Student: The target is FlgN from Mitsuokella: MMKQNESIREAISILQEQAETLGLCLSRYRSLQALLREKQAWHGVAEATKEIEPLLARLAALVKRQQGFLADKGTARMTRFVVQQGAGSLRDTALRLIKRVAELETALRRESADAQMLLENSHHFAVFNINVMTAVKANETYVPPGAAETEHARGVKMFDANV

The starting nanobody, numbered sequentially, is: QVQLVESGGGLVQAGGSLRLSCAASRRTSSLNAMAWFRQAPGKEREFVAKINSRDGSTTYGDSVKGRFTISRDNAEYLVYLQMDSLKPEDTAVYYCAALEITRILGIALIRFYWGQGTQVTVSS

A model of the two together, with the target as the first chain:
Amino acid sequence: MMKQNESIREAISILQEQAETLGLCLSRYRSLQALLREKQAWHGVAEATKEIEPLLARLAALVKRQQGFLADKGTARMTRFVVQQGAGSLRDTALRLIKRVAELETALRRESADAQMLLENSHHFAVFNINVMTAVKANETYVPPGAAETEHARGVKMFDANV
Amino acid sequence: QVQLVESGGGLVQAGGSLRLSCAASRRTSSLNAMAWFRQAPGKEREFVAKINSRDGSTTYGDSVKGRFTISRDNAEYLVYLQMDSLKPEDTAVYYCAALEITRILGIALIRFYWGQGTQVTVSS
Repeated sequence: MMKQNESIREAISILQEQAETLGLCLSRYRSLQALLREKQAWHGVAEATKEIEPLLARLAALVKRQQGFLADKGTARMTRFVVQQGAGSLRDTALRLIKRVAELETALRRESADAQMLLENSHHFAVFNINVMTAVKANETYVPPGAAETEHARGVKMFDANV
Repeated sequence: QVQLVESGGGLVQAGGSLRLSCAASRRTSSLNAMAWFRQAPGKEREFVAKINSRDGSTTYGDSVKGRFTISRDNAEYLVYLQMDSLKPEDTAVYYCAALEITRILGIALIRFYWGQGTQVTVSS
């Protein structure tokens, strides 16, 4: 028998990990972007990149965890699950976390696109004069099973945070 | 994973020429850019040349402009660095590099790959 409070607490746990991991990603991309603007900053860029891939892998795992949670509850979106819960502090907390996750994801997508643009601009010395990188698996992406890679490539939200 | 193997280094007299090659384990058109860097004894690694895979445009470090030329072969598994009018100051280990931008959840992930390097020595 599944208790109502245990389900909303699991949703909160998932949302908290999403917000934490997105925040760490965002911090690393902001650091990377700052380094890409500096001449001779190439030593630090490789370190920032090393930390980013495992964080993106954690995000992919959290997408999968949310999908499994929602499938178990027979619900398509986290927002729908949460608004169907009884009014109270746990529901209010979950709704605030959903909003925070959406804001962090939007910021992360912007910062990562800006970092890519800086790197691809061959007219700025800092972009490629920066001796970037750790070697990571080439051409591999951490896309959860059941998530279309083209949807994420088009900027479709990784989490159900449209409210 | 991309493996890069440099070759063509050696000893050459000042004013001479040398061609370096970089063999890639994947077609270089599947990467965003290929580049050469060099590191002289006691110095930090410096950018030498880049070729953009999308449009073939090239960029050079100030110290090598007009003397060095980056190019790629028709099969796109080899990248070359033609070095002309060599100076003793060009003595260094030369590294091939590749840039790849992939996406995880639509988020750009920037990857670089490095070869092990090839020694170039320019004598007076």

Tutor: Every structure and outcome here is predicted, not measured.

Student: What does Phe112Arg do in the binder's CDR3?

Tutor: It ranks far worse, so the start remains our template. Phe112 lies against the target's Phe128, Asn131, Val132 and Met133. In a shifted pose, arginine reaches only Phe125 and Phe128, and its charge probably suits this greasy surface poorly.

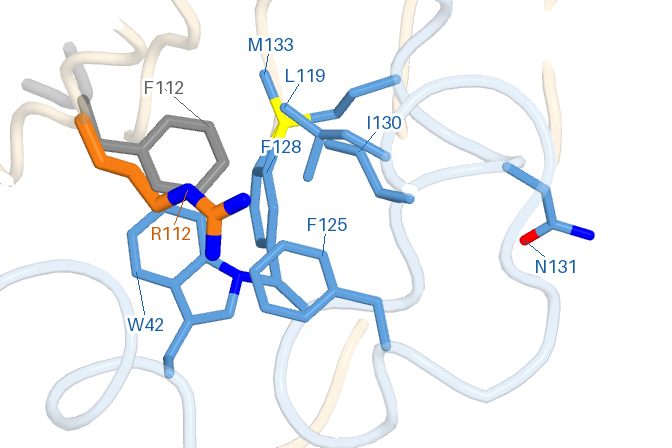
Phe112Arg near the target's Phe128 and Met133, with the old side chain gray, the new orange and target residues blue. Only one of the repeated predictions is pictured each time, with dashes for its possible hydrogen bonds; the text goes by what most predictions agree on, which may be fewer bonds.

Student: How about Asn32Tyr in CDR1, Ser57Thr in CDR2 and Ala108Pro in CDR3?

Tutor: This variant ranks better and becomes the template. Asn32 has no stable partner, whereas tyrosine touches the target's Leu119 and Glu120 and hydrogen-bonds to Leu119's backbone. Pro108 keeps alanine's contacts with target Tyr29 and Gln116 and adds Ser112. Neither residue at 57 engages steadily. The pose also moves, bringing binder Phe112 onto Ala46, so no single swap can take the credit.

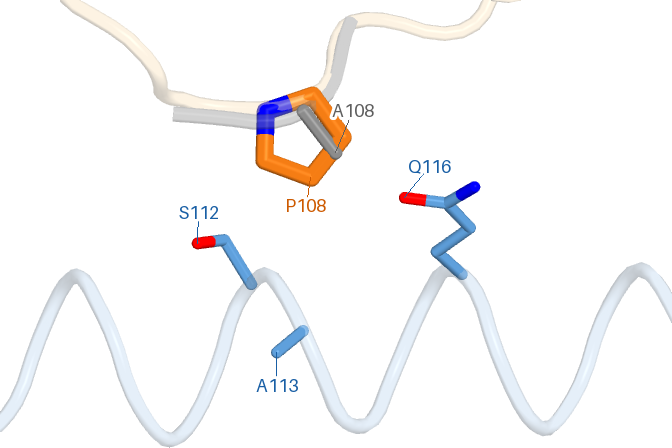
Ala108Pro beside the target's Ser112, Ala113 and Gln116.

Student: And Leu105Ile with Leu109Tyr, both in CDR3?

Tutor: The pair is expected to enhance affinity and is carried forward. As the binder repositions, Ile105 keeps the target's Leu59, Ala60 and Met158 but leaves Val63 and His152. Tyr109 covers Ile52, Glu53 and Leu56 as leucine does, adding a hydrogen bond to Glu53 that may help.

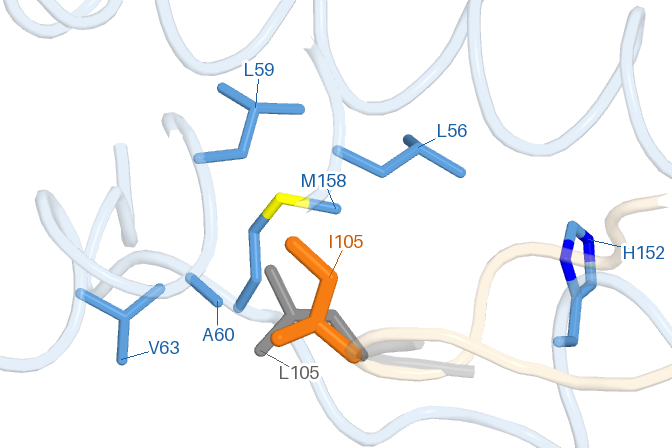
Leu105Ile among the target's Leu59, Ala60, Val63 and Met158.

Student: What about Ile105Tyr and Tyr109Thr?

Tutor: The predicted effect is negative, so the template stays. In an altered pose, Tyr105 trades the target's Leu59 for Val63. The small Thr109 retains only Leu56, giving up Ile52 and Glu53. That lost coverage could matter, though either swap may be responsible.

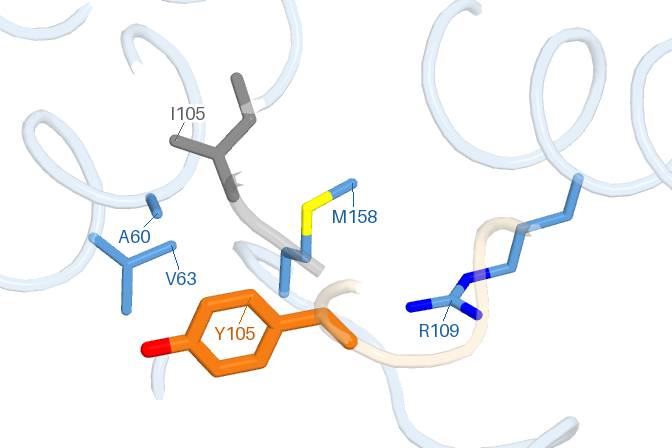
Ile105Tyr near the target's Ala60, Val63 and Met158, with the old binder laid onto the new pose.

Student: What happens with Ile104Arg in CDR3?

Tutor: It ranks better, giving a new template. Isoleucine touches only the target's Leu56, while arginine also reaches Ala57, although binder Tyr109 loses its hydrogen bond to Glu53. The long side chain plausibly lies along the helix with its charge exposed to water; no new salt bridge appears.

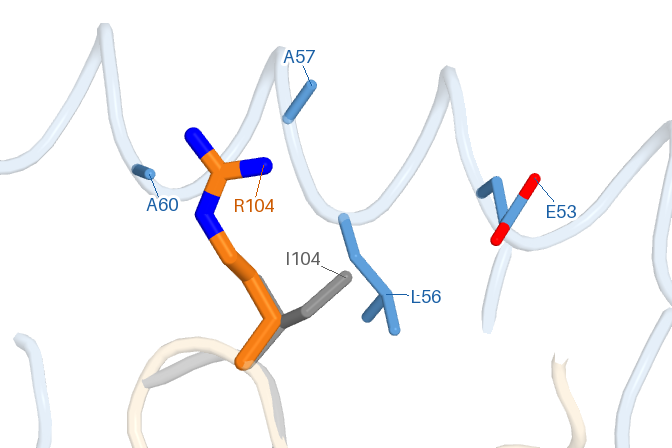
Ile104Arg beside the target's Glu53, Leu56 and Ala57.

Student: And Ile110Pro, further along that loop?

Tutor: That is expected to reduce affinity, and it is dropped. Ile110 touches the target's Leu119 and makes a backbone hydrogen bond to Thr49. Proline rests against Leu32, Thr49 and Leu119, but the bond disappears. Proline has no backbone NH to donate, which likely explains the cost.

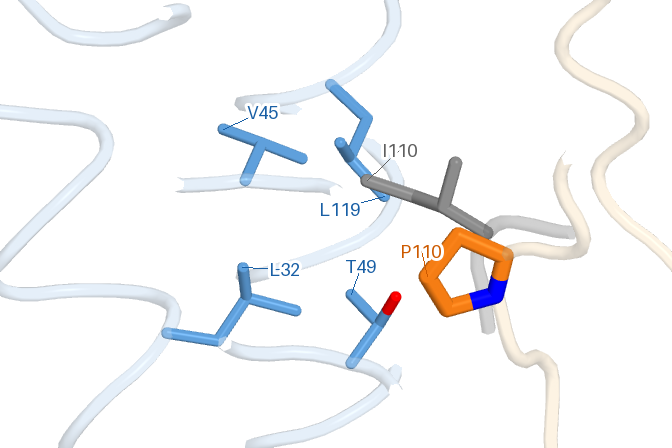
Ile110Pro among the target's Leu32, Thr49 and Leu119.

Student: How do Tyr32Asn and Arg104Ala fare?

Tutor: They rank far worse than the template. Tyr32 contacts the target's Trp42 and Leu119, including the backbone bond, while asparagine merely grazes Glu120. Ala104 keeps Leu56 but loses Ala57. Both swaps shrink the contact surface, and their effects can't be separated here.

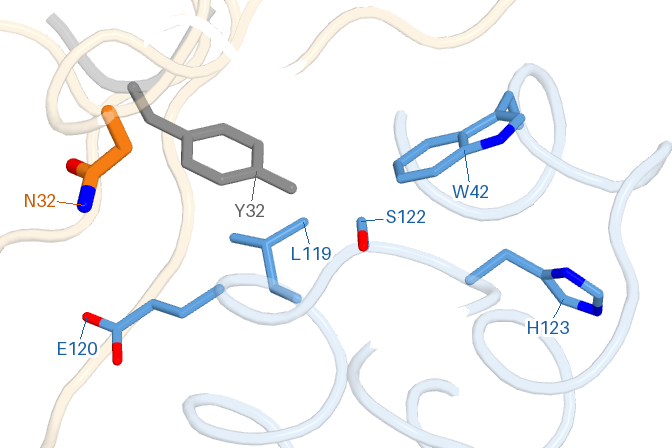
Tyr32Asn near the target's Trp42, Leu119 and Glu120.

Student: What about Tyr109Met with Phe112Met?

Tutor: The predicted effect is strongly negative, so neither is kept. Met109 still meets the target's Glu53 and Leu56. Phe112 sits on Val45, Ala46 and Thr49, whereas Met112 meets Trp42, Val45 and Phe125 in a displaced pose. Flexible methionines may hold the loop less firmly than flat rings.

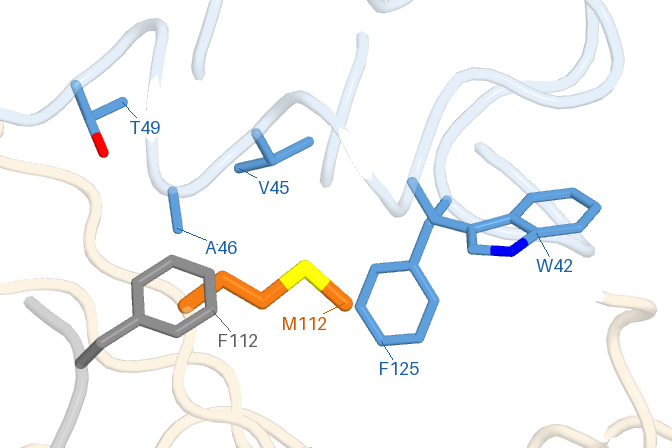
Phe112Met near the target's Trp42, Val45, Ala46 and Thr49.

Student: And Ile107Arg in CDR3?

Tutor: It ranks far worse and is discarded. Ile107 nestles among the target's Tyr29, Leu56, Leu108, Arg109 and Met158. The arginine variant cannot be placed reliably, so its contacts are unknown. Presumably a long cation fits badly in a mostly hydrophobic pocket bordered by another arginine.

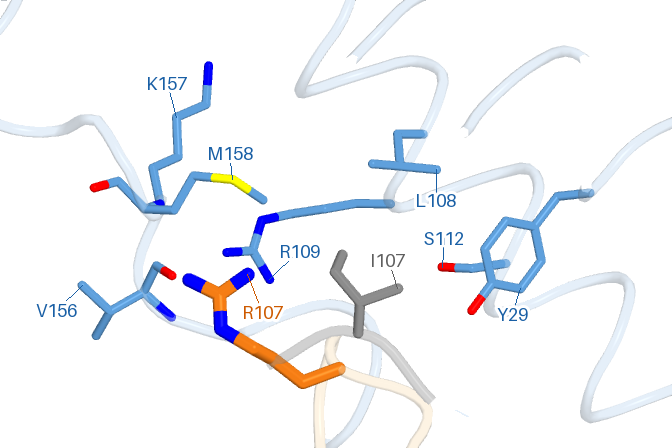
Ile107Arg near the target's Tyr29, Leu108 and Arg109, with the variant laid onto the earlier design's pose.

Student: What does Ile105Leu do?

Tutor: It ranks about the same, and Ile105 stays. Both residues touch the target's Leu59, Ala60 and Met158 and bond to Arg109 through their backbone; leucine adds Val63. This near tie suggests that Leu109Tyr supplied the earlier pair's gain.

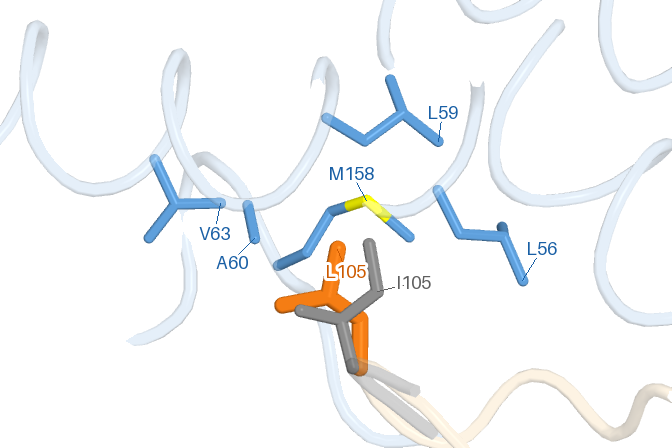
Ile105Leu beside the target's Leu59, Ala60, Val63 and Met158.

Student: And Lys50Met in CDR2?

Tutor: The predicted effect is neutral, leaving the template unchanged. Either side chain leans on the target's Trp42, so lysine's carbon chain seems to matter more than its charge.

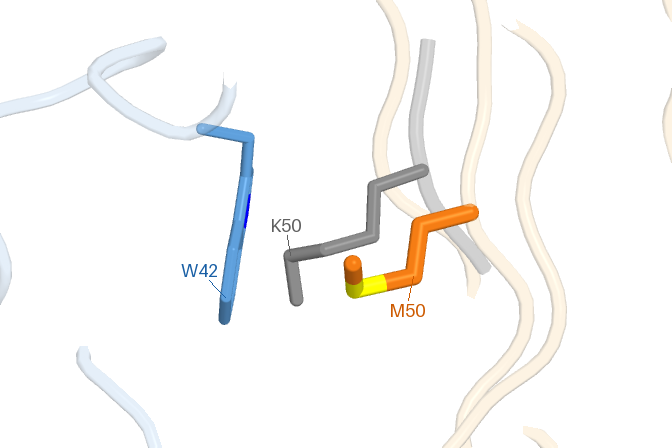
Lys50Met beside the target's Trp42.

Student: How about Pro108Leu?

Tutor: It is expected to reduce affinity sharply, so proline stays. Pro108 fits against the target's Ser112 and Gln116. Leucine keeps the backbone bond to Tyr29, adds one to Ser112, and touches Ala115 and Gln116. However, the pose changes, and binder Tyr32 leaves Leu119 while Lys50 leaves Trp42. Leucine may be too bulky here, or the loop may need proline's rigidity.

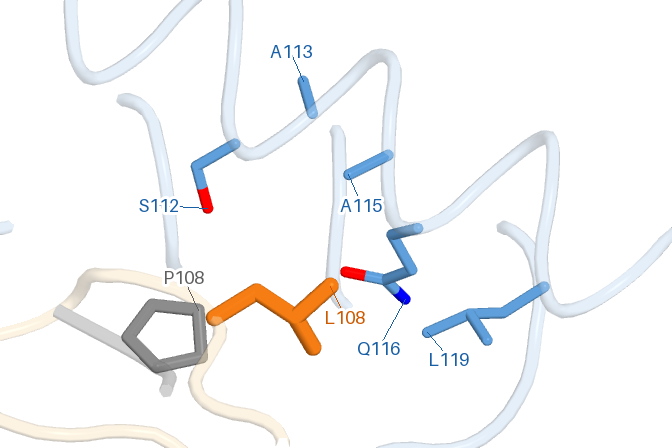
Pro108Leu near the target's Ser112, Ala115 and Gln116.

Student: What of Asn52His and Asp55Asn in CDR2, with Arg103Asn in CDR3?

Tutor: Little change in affinity is expected, and the template holds. Asn52 touches the target's His123, Asp55 just brushes it, and Arg103 hydrogen-bonds to Gln116. No replacement keeps a lasting contact, so these interactions appear dispensable.

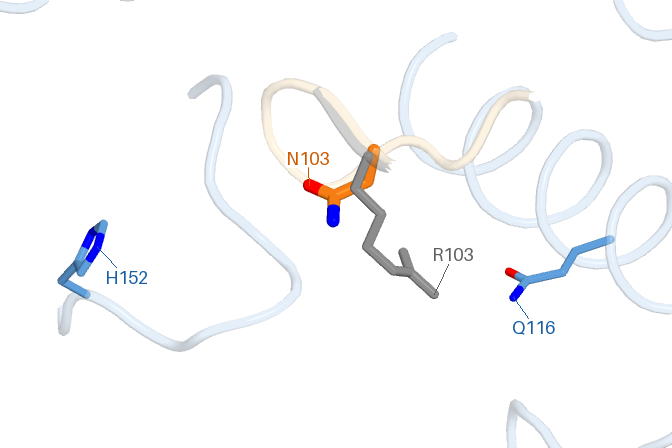
Arg103Asn near the target's Gln116 and His152.

Student: And Tyr32Gln?

Tutor: That ranks far worse, so tyrosine remains. Glutamine still touches the target's Leu119 but loses Trp42 and the bond to Leu119's backbone. Binder Ile110 also loses its bond to Thr49. This lone swap shows that position 32 matters, probably because tyrosine combines a broad ring with a hydrogen-bonding tip.

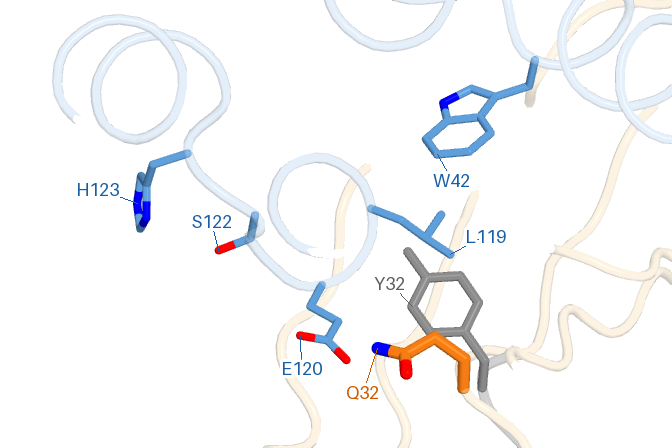
Tyr32Gln near the target's Trp42, Leu119 and Glu120.

Student: What about Tyr32Phe with Phe112Leu?

Tutor: The predicted effect is negative, and the template stands. Phe32, lacking the hydroxyl, touches the target's Leu119 and Glu120 but loses Trp42 and the backbone bond. Leu112 keeps Ala46 and trades Val45 and Thr49 for Trp42 as the binder shifts. Either swap could be the cause.

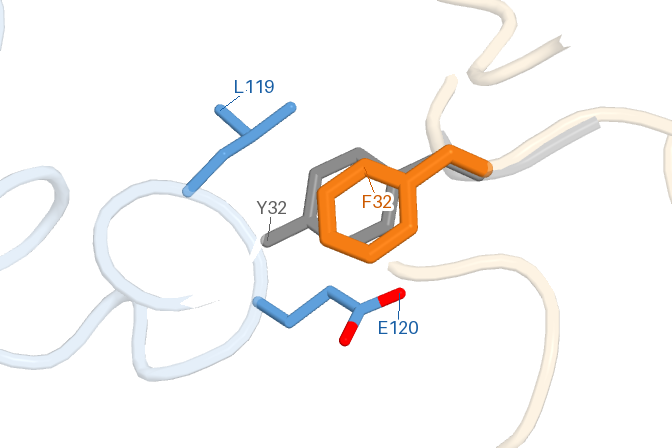
Tyr32Phe beside the target's Leu119 and Glu120, with the old binder laid onto the new pose.

Student: Which design is best overall?

Tutor: The template carrying Asn32Tyr, Ser57Thr, Ile104Arg, Leu105Ile, Ala108Pro and Leu109Tyr ranks far better than the start, with a confidently predicted interface: QVQLVESGGGLVQAGGSLRLSCAASRRTSSLYAMAWFRQAPGKEREFVAKINSRDGTTTYGDSVKGRFTISRDNAEYLVYLQMDSLKPEDTAVYYCAALEITRRIGIPYIRFYWGQGTQVTVSS

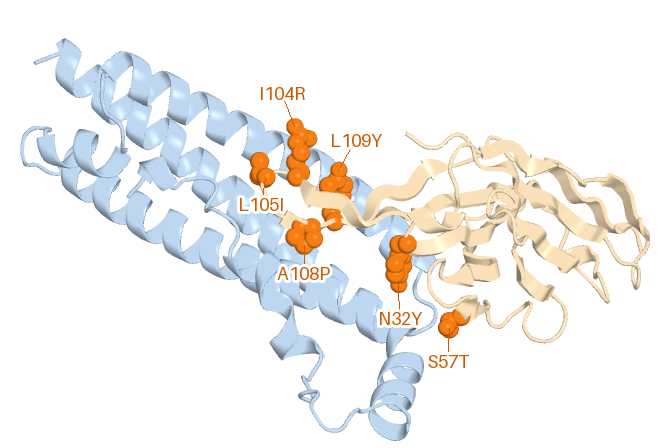
The final complex, with the target pale blue, the binder pale orange and side chains that differ from the start as orange spheres.

Student: So what does this target want from a binder?

Tutor: The predictions favor a largely hydrophobic CDR3 laid across the target's helices. That means isoleucine at binder position 107 in the Tyr29 pocket, compact proline at 108, and a residue at 110 whose backbone can bond to Thr49. They also favor arginine over isoleucine at 104, isoleucine or leucine at 105 and, less certainly, aromatic rings at 109 and 112. In CDR1, they favor Tyr32 bridging the target's Trp42 and Leu119.

Binder positions 50, 52, 55 and 103 appear tolerant. The changes to avoid are arginine at 107 or 112, leucine at 108, proline at 110, and an amide side chain in place of Tyr32.